A nanobody against a nucleotidyltransferase domain-containing protein

An exposed isoleucine sits on a helix of the target, a nucleotidyltransferase domain-containing protein from Alphaproteobacteria, where CDR2 and CDR3 of the starting nanobody both reach it. All structures and outcomes here are computed rather than measured, with each swap judged by how favorably its predicted interface is rated.

Target sequence: MRRHDAIAALKGQSDAMRALGATGLYLFGSTVRDGASGSSDLDVFVDYDVHSSFSLIELVEIKQLLELRLGVQVDLTTRDSLDPLLRDRIEAWAERIF

Starting nanobody: DVQLQESGGGSVQAGGSLTLSCTASGLDVKLYVMGWYRQAPGKERELIATITYKLNALYKDSVQGRFIITRDNTGDNTKSTVTLQMNRLKPEDTAVYYCNTINVRTLRNTWGQGTRVTVSS

Numbering is sequential along each chain, not an antibody scheme, and residues belong to the binder unless marked as the target's. The isoleucine, target I57, meets T52, Y53 and V104. Nearby, V33 rests on target V60, T50 on target Q64, and L47 and L58 on target L68. Salt bridges join K54 to target E58 and D61 to target R69. Each candidate is made from the baseline, the best design so far.

Candidate 1. K54Y+V104Y is predicted to bind far worse than the starting design. K54 supplies the charge that pairs with target E58, while V104 fits against target L56, I57 and V60. Tyrosine removes that charge and may crowd the valine's site, but the complex cannot be modelled reliably, so both explanations are inferences.

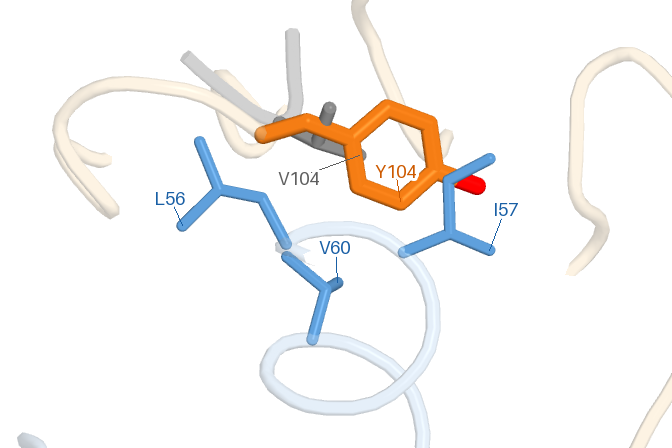
V104Y is shown with the old side chain in gray, the new one in orange, and target L56, I57 and V60 in blue. Only one of the repeated predictions is pictured each time, with dashes for its possible hydrogen bonds; the text goes by what most predictions agree on, which may be fewer bonds.

Candidate 2. With T50L+L107F, predicted affinity is much lower. In the baseline, T50 lies against target Q64, and L107 of CDR3 only grazes target V60. No dependable binding mode emerges for the variant. Both replacements add bulk, and leucine also removes a hydroxyl beside a polar amide, so either could be responsible.

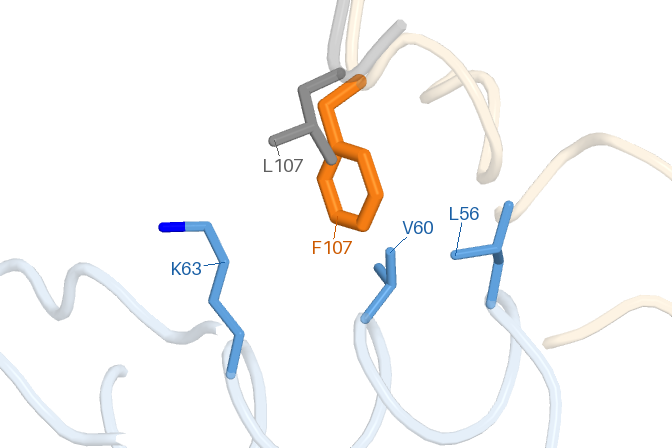
L107F is laid onto the earlier design's pose, beside target L56, V60 and K63.

Candidate 3. K54R+Y59T underperforms the baseline in silico. Arginine keeps the salt bridge to target E58, and T59, like the tyrosine before it, only brushes target L68 and R69. The contacts of these CDR2 residues do not explain the decline.

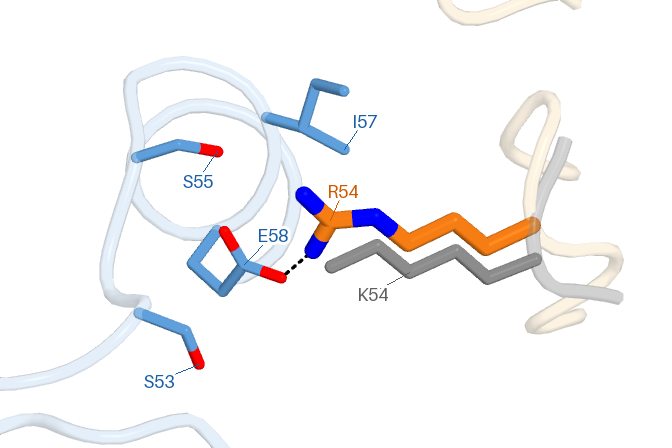
K54R appears with target S53, S55, I57 and E58.

Candidate 4. Predicted affinity is far lower for I102S+V104S. I102 normally skims target V60 and Q64, and V104 covers the hydrophobic patch of target L56, I57 and V60. The variant's placement is uncertain, but two small polar serines in CDR3 would plausibly bury this greasy surface poorly.

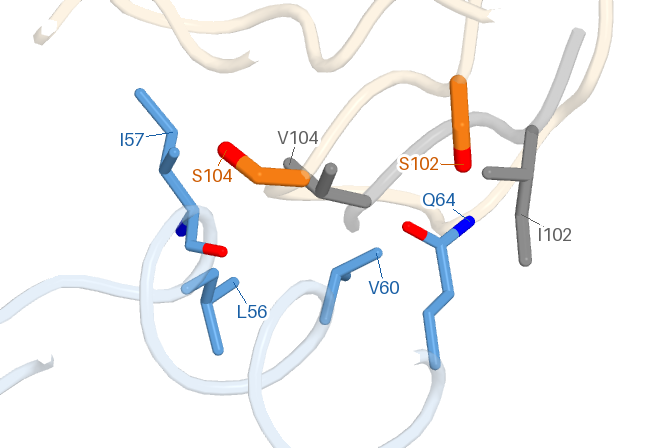
I102S+V104S is drawn with target L56, I57, V60 and Q64.

Candidate 5. Y53R+K54R underperforms by a wide margin in silico. The baseline sets the Y53 ring on target I57 and the K54 charge against target E58, whereas the arginines cannot be placed with confidence. Although neighboring glutamates might seem to invite more positive charge, an aromatic ring is probably the better partner for isoleucine.

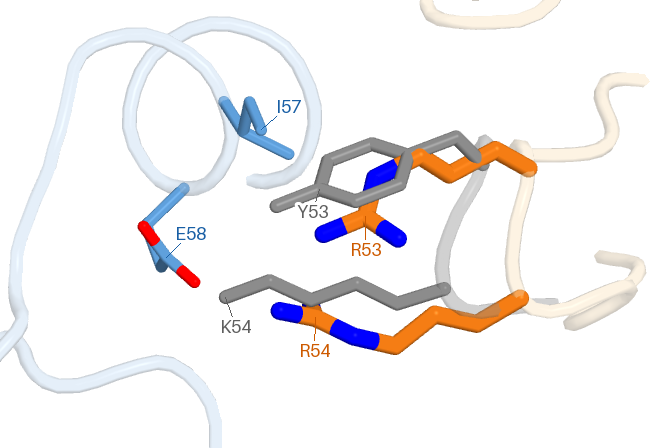
Y53R+K54R is shown next to target I57 and E58.

Candidate 6. T52S+N56T is predicted to bind better and becomes the baseline. Previously T52 leans on target I57 and E61, and N56 hardly reaches that glutamate. Now S52 and T56 both press against target E61 and hydrogen-bond to it, a role that suits short hydroxyl side chains facing a carboxylate. Position 52 gives up target I57, but K54 gains that contact, and L58 gains one with target E61. CDR2 seems to settle more closely on the helix, though neither swap can be credited alone.

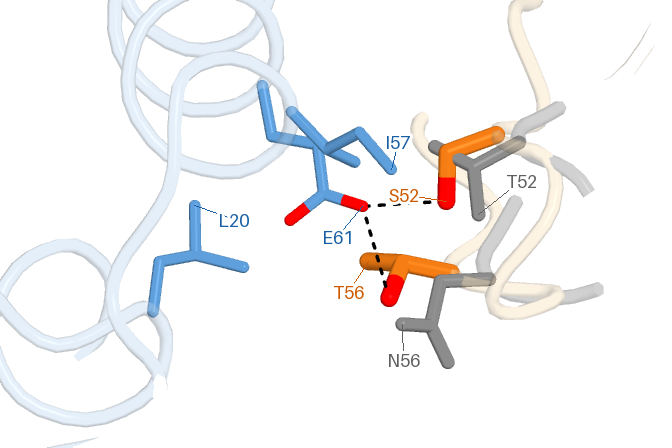
T52S+N56T appears with target L20, I57 and E61.

Candidate 7. Against the new baseline, Y59F+V104F has much lower predicted affinity. Y59, at the fringe of target L68 and R69, loses only its hydroxyl, while V104 trades a compact branch for a ring. No reliable arrangement is found, which may mean that the patch around target V60 requires a particular shape as well as hydrophobicity.

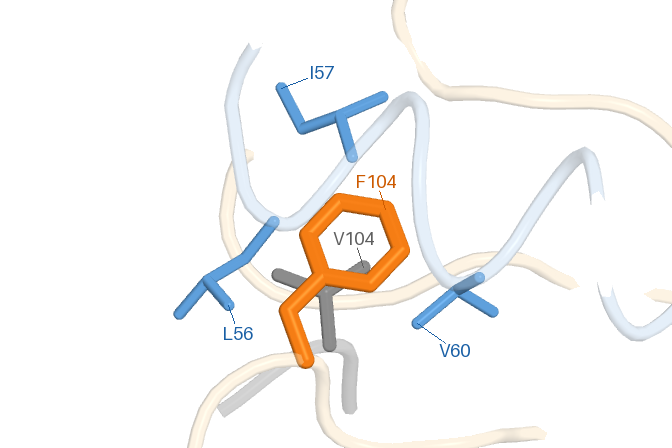
V104F is drawn beside target L56, I57 and V60.

Candidate 8. Y59W+I102D is predicted to bind far worse. Both original residues make only glancing contact, Y59 with target L68 and R69, and I102 with target V60 and Q64. The new contacts are unresolved. A carboxylate near target V60 could be costly to strip of water, and tryptophan may be hard to accommodate in CDR2.

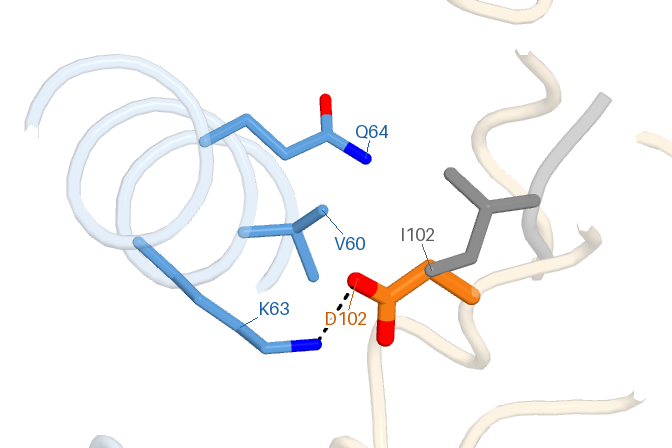
I102D is shown with target V60, K63 and Q64.

Candidate 9. In silico, V33L+S52N underperforms heavily. V33 in CDR1 sits on target V60, and S52 hydrogen-bonds to target E61. Each replacement keeps the broad chemical character but is longer, so crowding is a reasonable guess, although there is no trustworthy model of the complex to check it against.

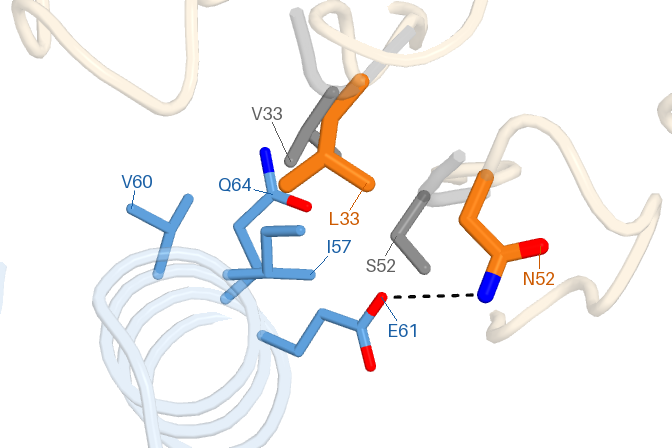
V33L+S52N appears among target I57, V60, E61 and Q64.

Candidate 10. For K54T+L58Y, predicted affinity is far lower. K54 lies along target I57 and pairs with target E58, while L58 contacts target E61 and L65. The variant finds no convincing orientation. Threonine has neither the reach nor the charge for the salt bridge, a plausible cost, though the tyrosine may also contribute.

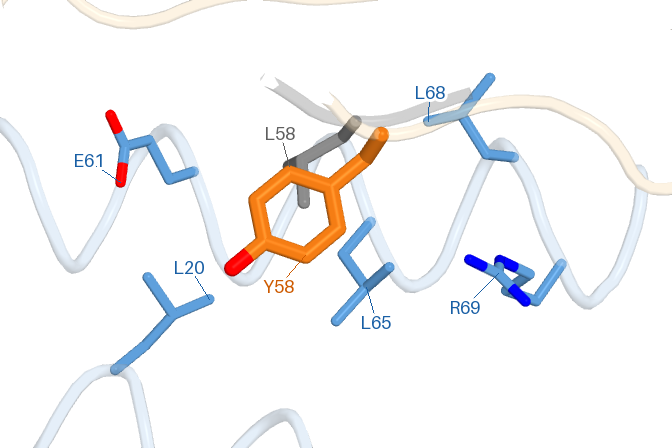
L58Y is drawn with target L20, E61, L65, L68 and R69.

Candidate 11. K54R+I102K is predicted to bind much worse. R54 retains lysine's contacts with target I57 and E58, including the salt bridge, and K102 touches target V60 and Q64 as lightly as isoleucine does. The contacts leave the loss unexplained, though the result fits the suggestion from candidate 8 that charge is unwelcome at position 102.

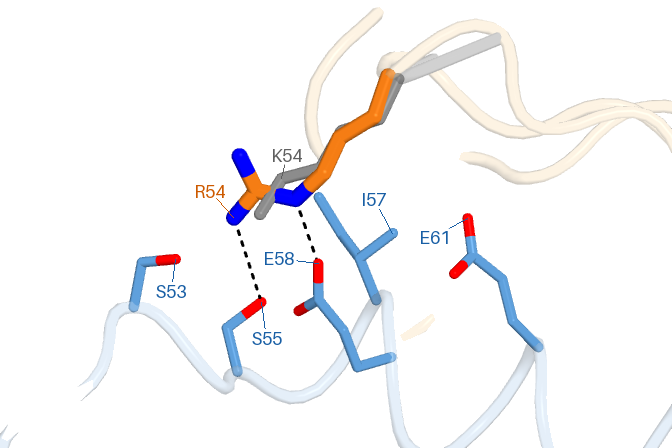
K54R is shown beside target S53, S55, I57, E58 and E61.

Candidate 12. The pair S52T+K54T sharply underperforms in silico. It restores the starting threonine where serine hydrogen-bonds to target E61, and removes the charged partner of target E58. The resulting geometry is uncertain, but CDR2 may be losing its hold on both glutamates at once.

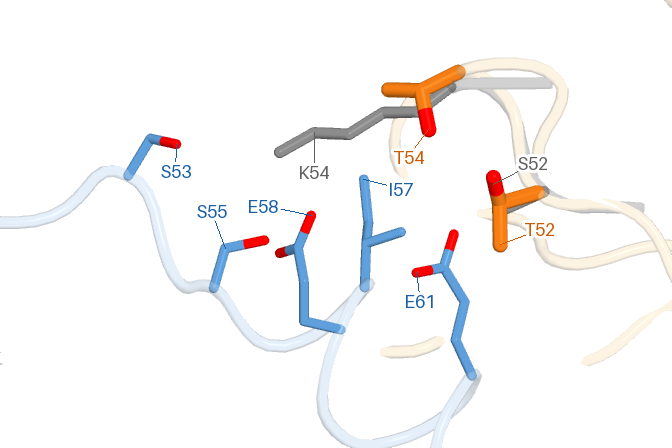
S52T+K54T is laid onto the earlier design's pose, with target S53, S55, I57, E58 and E61.

Candidate 13. Predicted affinity is much lower with L58I+L107V. In the baseline, L58 rests on target E61 and L65, and L107 lies at the edge of target V60. These conservative swaps leave no well-defined complex. Both move a branch closer to the backbone, which might disturb packing or loop shape.

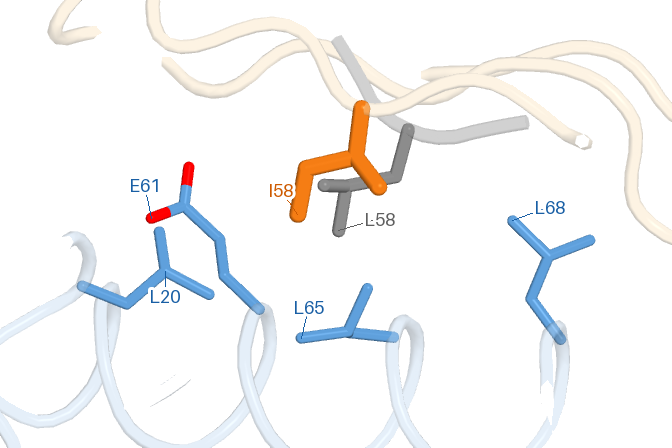
L58I appears with target L20, E61, L65 and L68.

Candidate 14. Y59D+V104G is predicted to bind far worse. D59 gains a backbone hydrogen bond to target R69, which tyrosine scarcely touches, but G104 leaves target V60 and only grazes target L56 and I57. Although I102 now sits against target V60, K54 loses target I57, and T56 loses both its packing and its hydrogen bond with target E61. One reading is that V104 helps to seat CDR2 as well as covering its own patch.

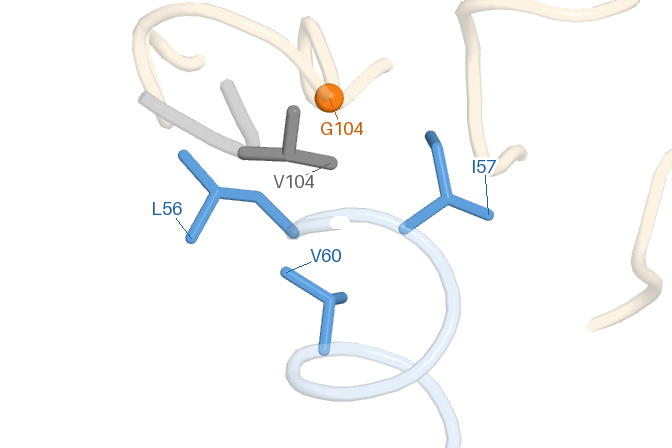
V104G is drawn next to target L56, I57 and V60.

Candidate 15. T56N+L58F leaves predicted affinity essentially unchanged and is not carried forward. N56 keeps threonine's packing and hydrogen bond with target E61, so that bond does not require threonine. F58 retains target E61 and L65 and also reaches target L20. A ring evidently fits here in the model, but the added contact brings no net gain in this pairing.

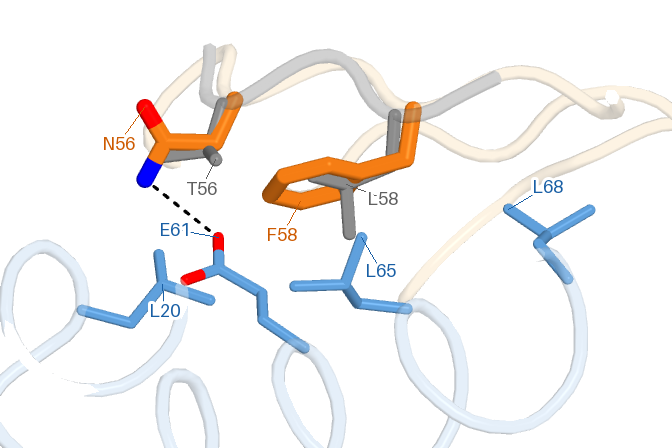
T56N+L58F is shown with target L20, E61, L65 and L68.

Candidate 16. V33T+I102L outperforms the baseline in silico, and both swaps are kept. Where V33 rests on target V60, T33 only brushes target V60 and Q64. L102 skims the same two residues, as isoleucine does, and V104 loses its packing against target I57. The contacts do not account for the improvement, and the two swaps cannot be separated.

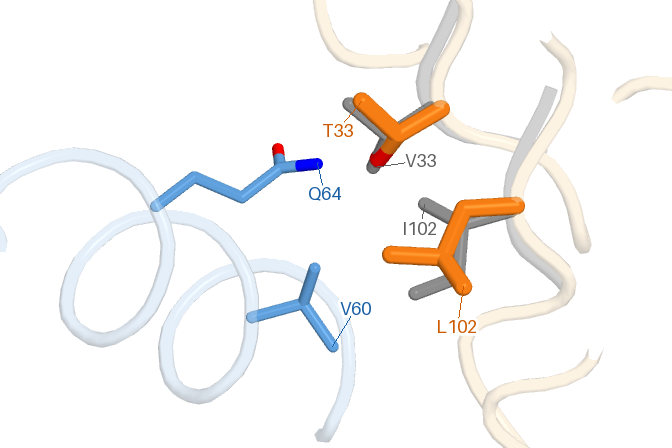
V33T+I102L appears beside target V60 and Q64.

The best design overall is candidate 16, which carries V33T+T52S+N56T+I102L. Its interface is modelled with confidence, and it is predicted to bind far better than the starting nanobody.

Final nanobody: DVQLQESGGGSVQAGGSLTLSCTASGLDVKLYTMGWYRQAPGKERELIATISYKLTALYKDSVQGRFIITRDNTGDNTKSTVTLQMNRLKPEDTAVYYCNTLNVRTLRNTWGQGTRVTVSS

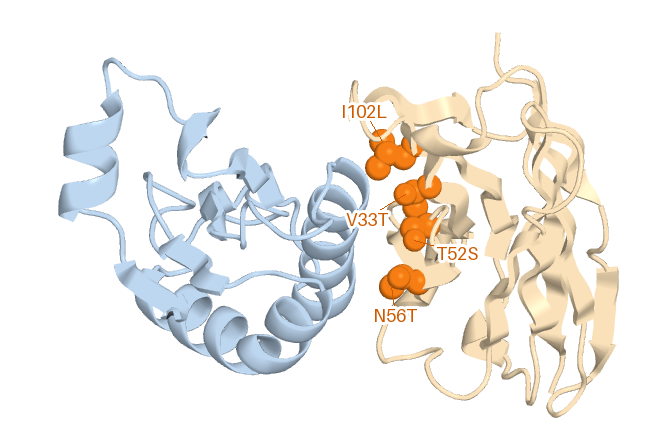
The whole final complex is shown with the target in pale blue, the binder in pale orange, and the side chains that differ from the start as orange spheres.

The predictions favor a binder whose CDR2 engages both glutamates of the target helix. Lysine at 54 pairs with target E58, while serine at 52 and a small hydrogen-bond donor at 56 meet target E61. Around them, T50 lies on target Q64, L58 on target L65 and framework L47 on target L68, with D61 forming a salt bridge to target R69. In CDR3, a compact valine at 104 covers target L56 and V60, and R105 adds contact with target L56. At the margin, threonine at 33 and leucine at 102 are favored together.

The predictions disfavor designs with an aromatic or very small residue at 104, serine or a charge at 102, or any of the tested replacements for K54, even arginine. Because every candidate carries two swaps, these preferences are best read as patterns across designs, with the share of each residue still uncertain.